# Nanobody substitutions against a bAvd family protein

The target was a diversity-generating retroelement protein of the bAvd family, from the FCB group.

Target sequence, possibly a single domain: MRDFKTLDIWKRGISLSKMIYVLSREFPAEEKFGLQSQIRRAATSIPINIAEGCGRDSLKDFAHFIHIAEGSASELECELIIAVELGFITDYQATPLIEEISQIRKMMNSYKIKIQDTLSLKKKKSFEQDS

Starting nanobody, numbered sequentially: EVQLVESGGGLVQPGGSLRLSCAASGRIGDIISSGWYRQAPGKGRELVAGILSDNISTGYADSVKGRFTISRDNAKNTLYLQMNSLRPEDTAVYYCAFNIKRRGGSGSGSYDYWGQGTLVTVSS

Predicted structure:
């Protein structure tokens, strides 16, 4: 099992979640169970799913949970855009977060590719050992 | 009350550099975010850059990426914009903005504060 606390994608996911809580704290009170709740859930799902994947025994499961985290990153970006369109935040507030989401997404994709390469090498090695 | 004063604008040749400053004074609460906008004559106001309370999370309009750098000095409550490789298209009045959570007020929320602007002219 992997220690998720050593992964840059997890560390940056935690920092991103902190900034989402700071920014969304100022949403209108009527959004407490609306967009505020939704954006916070999407943000925290990123590091949570990375940690879940690290707790799994198989590389396939690890890649699957990274893929789920990527989906949460896409949802989060959409929710930030919605928040700007609704006037809950301004574009100068959202742009740094959207940039960070893009960077985290690129890193998660890189990890997913490394896992697939490892799985392909294991499959190739097993085939070459075929009696 | 919060007051924002921009400075550092002026006339510069294409390819030159300028550093804009925006000093915040008055009854400053928790700064949530800060940013720069610009408005060219006869045009709408457009985003240039933003920076969050961690002073690390930054974002830029595509037109300025790689040429401009936003930063903030929390001790001085001063926002900066380092503008390099300036082009005639960068000519505009530049405005700073701070989003601040006021202390001691009733009710929740934060407020946007805007400066009066500083003119940047890029011309040969």
């Amino acid at each position: 099992m992997r220690d998720f606390k050593t992964l840059d994608i997890w560390k940056r996911g935690i920092s991103l979640s902190k900034m989402i809580y700071v920014l969304s704290r100022e949403f209108p009170a009527e959004e407490k169970f609306g967009l505020q709740s939704q954006i916070r859930r999407a943000a925290t799902s990123i590091p949570i799913n990375i940690a879940e994947g690290c707790g799994r025994d198989s590389l396939k499961d690890f890649a699957h949970f990274i893929h789920i985290a990527e989906g949460s990153a896409s949802e989060l970006e959409c929710e930030l855009i919605i928040a700007v369109e609704l006037g809950f935040i301004t574009d100068y507030q959202a742009t740094p977060l959207i940039e960070e989401i893009s960077q985290i997404r690129k890193m998660m994709n890189s990890y997913k590719i490394k896992i697939q390469d490892t799985l392909s090498l294991k499959k190739k090695k097993s085939f070459e050992q075929d009696s | 009350e919060v007051q924002l004063v921009e400075s550092g604008g002026g006339l510069v040749q294409p390819g030159g550099s300028l550093r804009l400053s925006c000093a915040a004074s008055g009854r400053i609460g928790d700064i949530i975010s800060s940013g720069w906008y610009r408005q060219a004559p006869g045009k709408g106001r457009e985003l240039v850059a933003g920076i969050l309370s961690d002073n690390i999370s930054t974002g830029y309009a595509d037109s300025v990426k790689g040429r401009f750098t936003i930063s903030r000095d929390n001790a001085k409550n001063t926002l900066y914009l380092q503008m390099n490789s300036l082009r005639p298209e960068d000519t505009a009045v530049y405005y700073c903005a701070f989003n601040i959570k006021r202390r001691g007020g009733s009710g929740s929320g934060s407020y946007d504060y805007w400066g009066q602007g500083t003119l940047v002219t890029v011309s040969s």

All structures, and every verdict on whether binding rose, fell or held, came from computation rather than measurement.

## CDR1, CDR3 and their surroundings

The first mutant carried Gly109→Arg in the nanobody's CDR3, where the glycine backbone hydrogen-bonded to target Glu26. It was predicted to be tolerated, without improving on the starting design, which remained the parent. Arginine only grazed Glu26, while binder Ser110 gained a hydrogen bond to it, perhaps offsetting the loss.

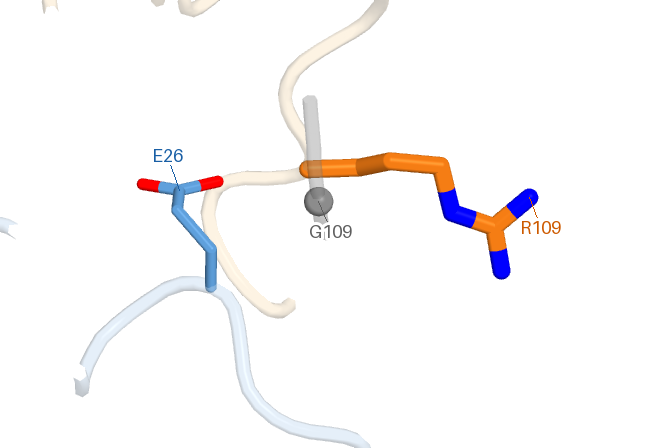
Gly109→Arg beside target Glu26, with the old residue in gray, the new one in orange and the target in blue. The close-ups each come from a single predicted structure, whose polar contacts are dashed; the text goes by what most predictions agree on, which may be fewer bonds.

In CDR1, Ser33→Gln replaced a serine that lay against target Tyr92 and Gln93 and hydrogen-bonded to the latter. This mutant underperformed badly in silico and could not be placed reliably on the target. Glutamine was probably too long for the space.

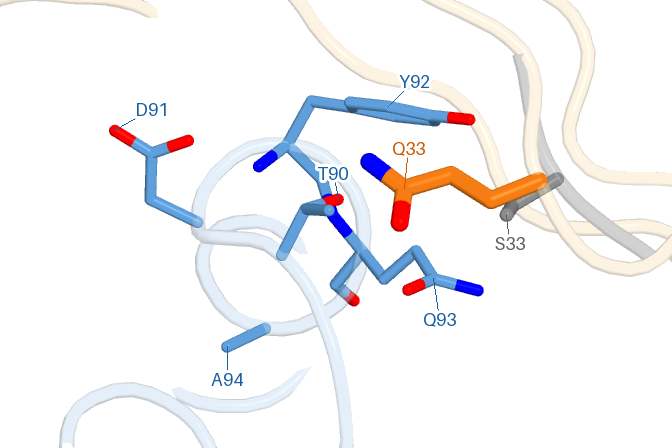
Ser33→Gln overlaid on the parent's pose, with target residues Thr90 to Ala94.

Ile56→Arg altered a CDR2 residue with no lasting target contact. The prediction was essentially unchanged, and the parent stayed. Arginine did not engage the target either, which likely explains the indifference.

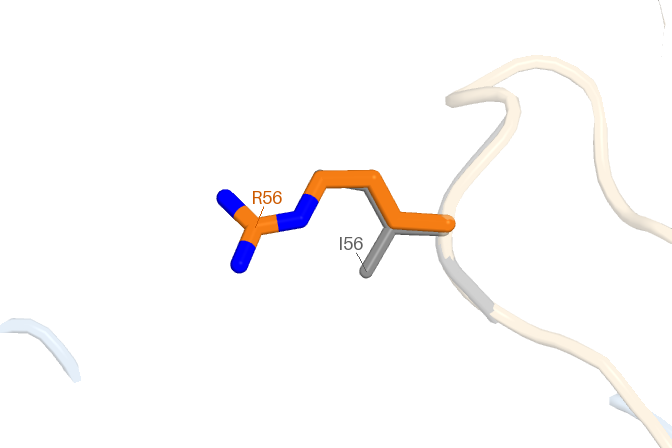
Ile56→Arg, with the parent overlaid on the mutant's pose and no target residue near enough to draw.

Ile32→Val in CDR1 and Ser110→Val in CDR3 together changed residues that rested against target Glu26. The pair was predicted to be severely damaging, and no dependable binding mode emerged. Shortening residue 32 or removing the hydroxyl at 110 could each have been responsible.

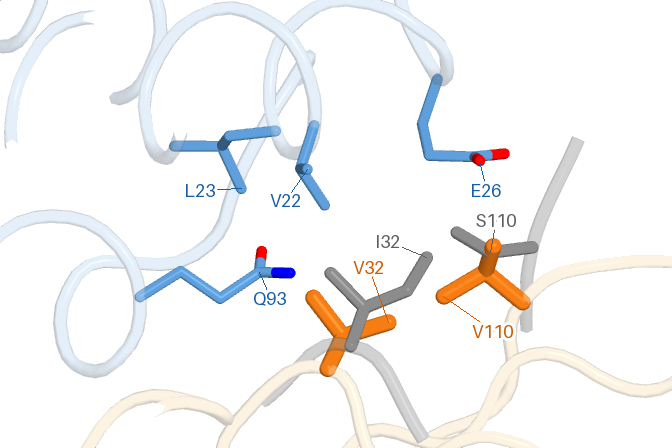
Ile32→Val and Ser110→Val, with target Val22, Leu23, Glu26 and Gln93.

Another mutant combined Ile32→Ser, at that Glu26 contact, with Gly35→Ser, where glycine brushed target Tyr92. It fell far below the parent in silico, with an uncertain placement. Lost hydrophobic bulk at 32 or crowding at 35 might explain this, but the effects could not be separated.

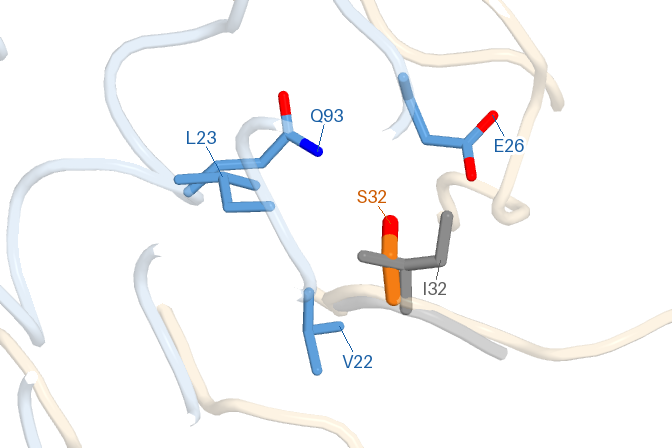
Ile32→Ser overlaid on the parent's pose, with target Val22, Leu23, Glu26 and Gln93.

## Around CDR2 and target Met19

Asp54→Asn removed the charge from a CDR2 residue lying against target Met19. Predicted to be neutral, it was not kept. The similarly sized asparagine preserved the contact, suggesting that the charge mattered little.

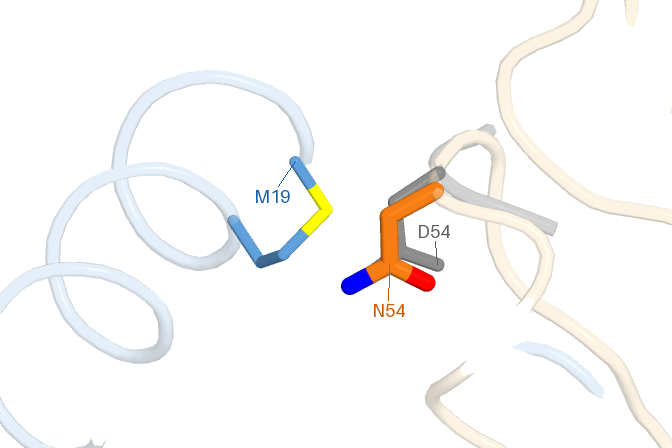
Asp54→Asn beside target Met19.

Further along CDR2, Thr58→Glu replaced a residue that lightly touched target Pro96 and Glu99. The modelled damage was large, and the complex had no convincing arrangement. A longer, acidic side chain may have been repelled by Glu99.

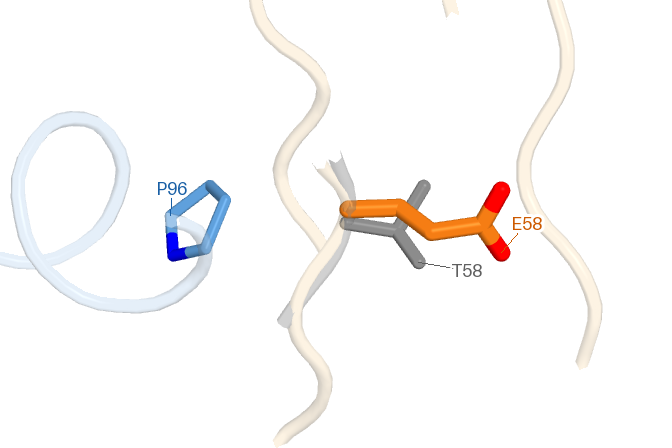
Thr58→Glu near target Pro96.

Ile32→Leu, at the contact with target Glu26, was paired with Ile56→Arg, away from the interface. The mutant outperformed the parent in silico and replaced it. Leu32 still lay against Glu26, and Arg56 stayed clear of the target. Since Arg56 alone had been neutral, leucine's different branching probably helped, although the contacts did not show how.

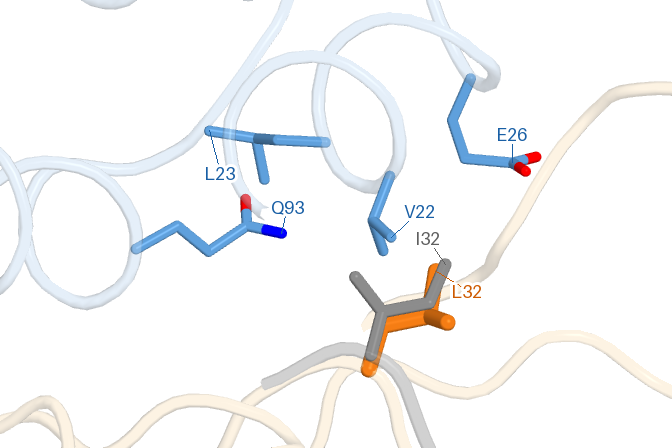
Ile32→Leu with target Val22, Leu23, Glu26 and Gln93.

Ser53→Phe enlarged a CDR2 residue that only skimmed target Met19. This was predicted to be advantageous and was carried forward. The ring settled against target Met19 and Val22, while binder Leu52 shifted from Met19 to Leu23 and Asp54 drew away from Met19. Binder Ser33 also sat more snugly against target Gln93. A broad aromatic group probably covered this hydrophobic helix face far better than serine could.

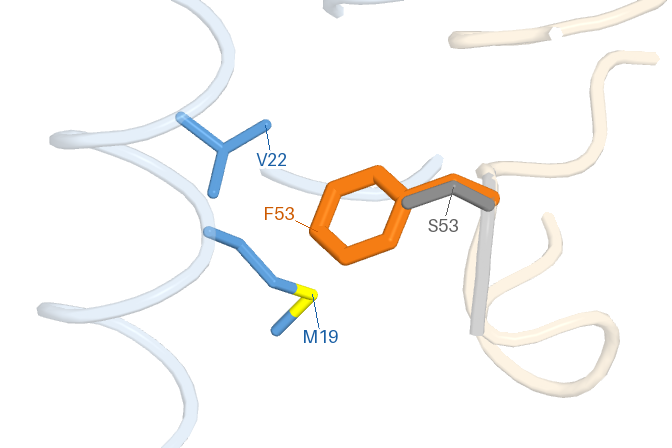
Ser53→Phe with target Met19 and Val22.

Phe53→Leu then put an aliphatic side chain at that Met19 and Val22 contact. It underperformed sharply in silico, so phenylalanine stayed. Leucine reached Met19 but not Val22, binder Leu52 returned to Met19, and Ser33 loosened against target Gln93. Hydrophobicity alone was apparently insufficient without the ring's reach.

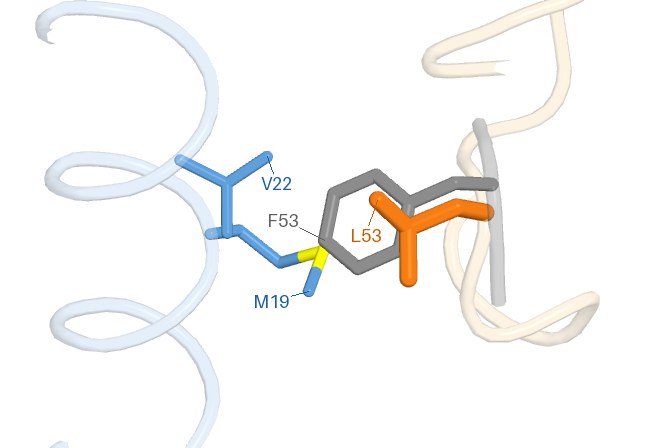
Phe53→Leu with target Met19 and Val22.

## CDR3 along target Tyr92, Gln93 and Glu26

Asn99→Gly removed a CDR3 side chain that nestled against target Tyr92 and Gln93 and hydrogen-bonded to Gln93. Heavy damage was predicted. A backbone hydrogen bond to Tyr92 survived, but the side-chain contacts vanished, and packing loosened at binder Ser33, Leu52 and Lys101. New contacts, including CDR3 backbone bonds to target Glu26 and Gly87, did not compensate. Asparagine seemed to hold the surrounding interface in register.

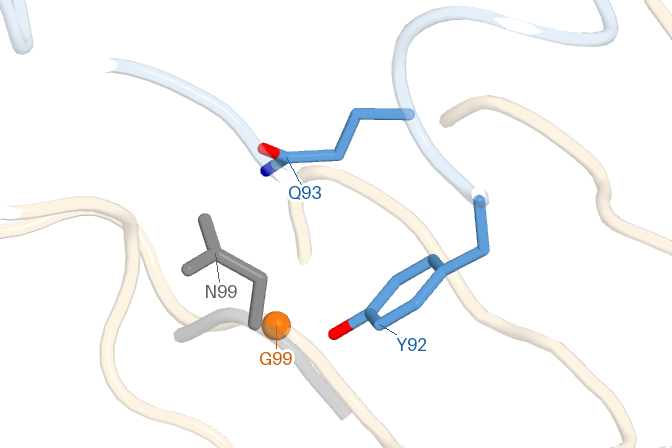
Asn99→Gly with target Tyr92 and Gln93.

Gly107→Tyr added a ring where the loop passed lightly over target Arg25, Glu26 and Phe27. The mutant underperformed in silico. Tyrosine found no stable partner, and binder Ser110 lost its packing against Glu26. Glycine's flexibility may have helped the loop lie along the target.

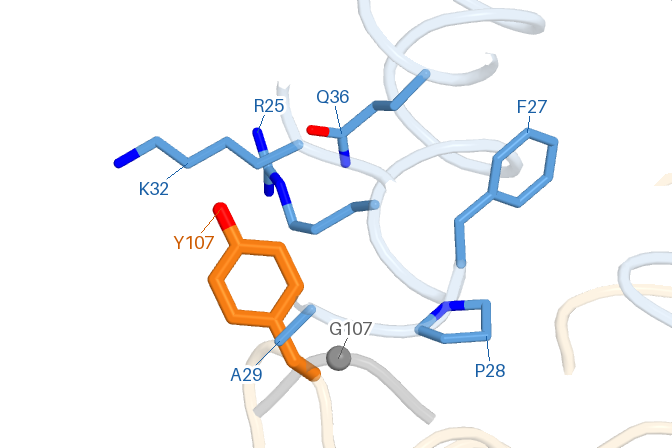
Gly107→Tyr with target residues including Arg25, Phe27 and Pro28.

Ser110→Asn enlarged a nearby residue resting on target Glu26, and was predicted to be damaging. Asparagine kept that contact, but the backbone hydrogen bond from binder Gly109 to Glu26 disappeared. The loop had probably shifted, at a cost that outweighed moving binder Lys101 away from the like-charged target Arg25.

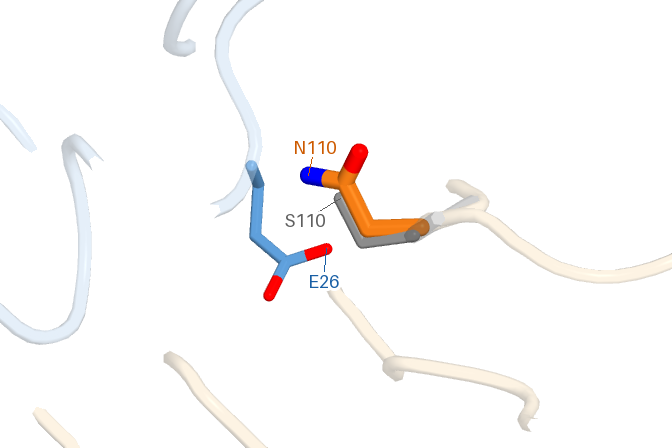
Ser110→Asn beside target Glu26.

## Across the three loops

Gly59→Leu introduced bulk where CDR2 just met target Thr95 and Pro96. The mutant trailed the parent by a wide margin in silico and had no reliable docked position. There was probably too little room for leucine against this helix.

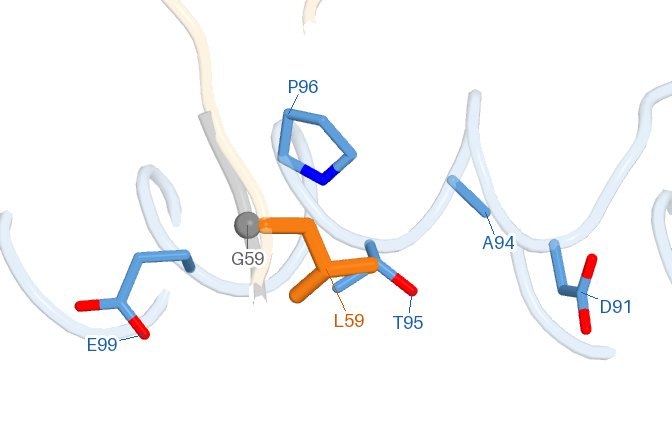
Gly59→Leu overlaid on the parent's pose, with target residues including Thr95, Pro96 and Glu99.

Asp54→Glu lengthened a residue that by now only brushed target Met19. This was predicted to be strongly damaging. Glutamate formed a salt bridge with target Lys18 and, along with binder Leu52 and Asn55, pressed against Met19. However, binder Phe53 lost its packing against Met19 and Val22, and Ser110 left Glu26. The new ion pair was apparently a poor trade for the aromatic contact.

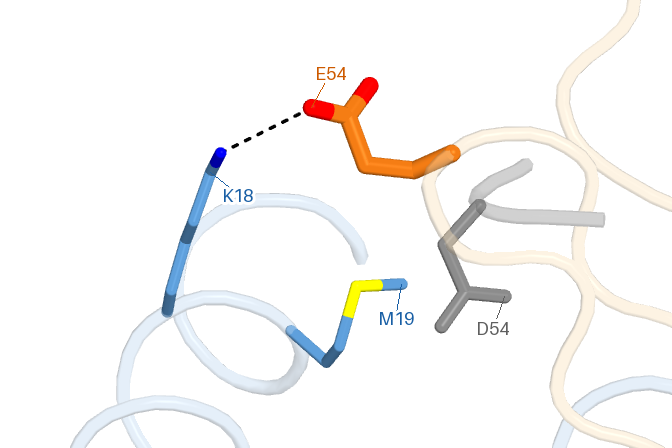
Asp54→Glu with target Lys18 and Met19.

In CDR1, Leu32→Ile restored the original residue against target Glu26, while Ser34→Asn changed one that grazed Tyr92. Together they underperformed severely in silico. Both positions kept their contacts, but binder Asn99 lost its packing against target Gln93, and Lys101 lost its salt bridge to Glu26. Either substitution may have disturbed the neighbouring CDR3.

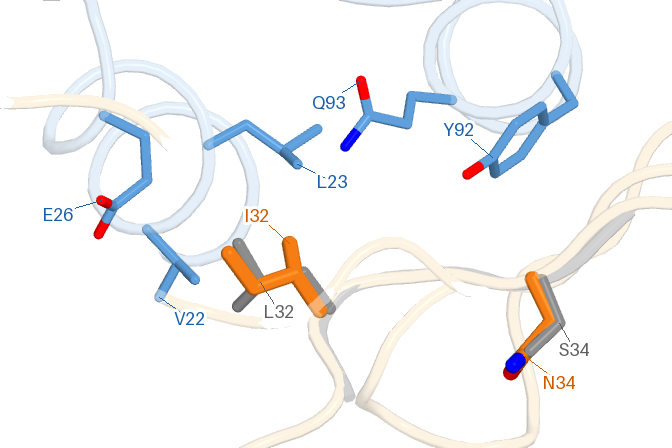
Leu32→Ile and Ser34→Asn, with target Val22, Leu23, Glu26, Tyr92 and Gln93.

Ser33→Ala removed the hydroxyl from the residue that lay against target Tyr92 and Gln93 and hydrogen-bonded to Gln93. The substitution was predicted to be advantageous, and this mutant became the parent. Alanine kept the packing without the hydrogen bond, and binder Phe53 extended onto target Leu23, although Ser110 slipped off Glu26. Together with the glutamine result, this suggested that a small, close-fitting side chain mattered more than polarity.

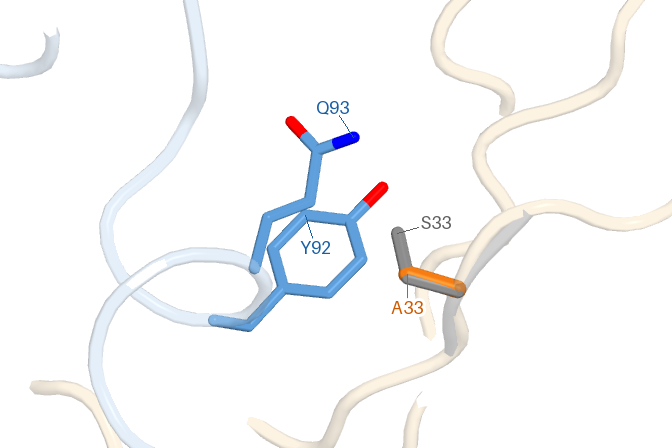
Ser33→Ala with target Tyr92 and Gln93.

Gly109→Arg was tried again on this parent, where the glycine backbone still hydrogen-bonded to target Glu26. It was predicted to be tolerated without gain, and was not adopted. Arginine hardly met Glu26, but binder Ser110 took over the backbone bond and packed there, while Phe53 lost target Leu23. These shifts seemed to cancel out.

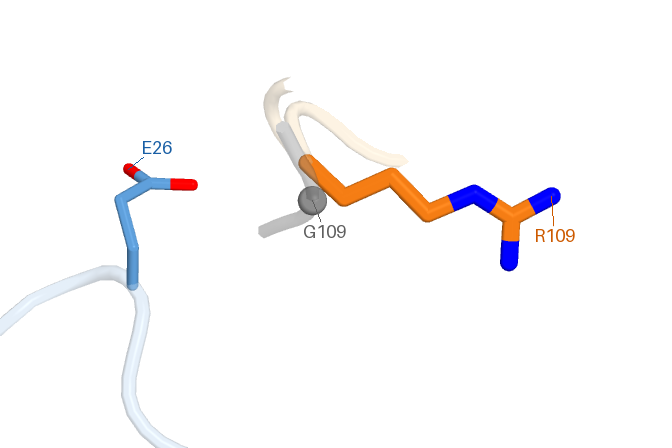
Gly109→Arg beside target Glu26.

## The interface as a whole

The best design carried Ile32→Leu, Ser33→Ala, Ser53→Phe and Ile56→Arg, the last probably a passenger. It far outperformed the starting nanobody in silico, with a confidently modelled interface.

Final sequence: EVQLVESGGGLVQPGGSLRLSCAASGRIGDILASGWYRQAPGKGRELVAGILFDNRSTGYADSVKGRFTISRDNAKNTLYLQMNSLRPEDTAVYYCAFNIKRRGGSGSGSYDYWGQGTLVTVSS

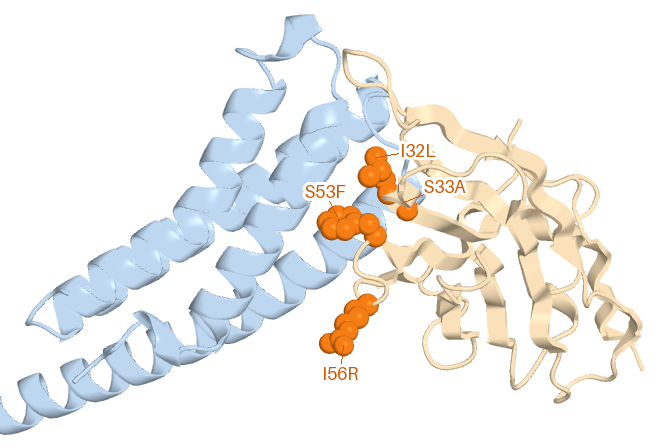
The final complex, with the target in pale blue, the nanobody in pale orange and the substituted side chains as orange spheres.

On the target's hydrophobic patch of Met19, Val22 and Leu23, the predictions favored an aromatic ring at binder position 53. Beside it, binder Leu52 bridged target Leu23, Gln93, Pro96 and Leu97. Against target Tyr92 and Gln93, they favored a small alanine at 33 and the hydrogen-bonding asparagine at 99.

Target Glu26 was best met by leucine at binder position 32, a salt bridge from Lys101 and a CDR3 backbone hydrogen bond. Several other binder residues contributed but were never varied: Tyr37 and Leu47 around target Asp91 and Tyr92, Ala97 and Asp112 at Tyr92, and Lys65 paired with Glu99.

The predictions argued against bulk at binder positions 33, 59 and 107, asparagine at 110, and glutamate at 54 or 58. A new polar contact was not expected to pay for displacing Phe53 or stripping the side chain from Asn99.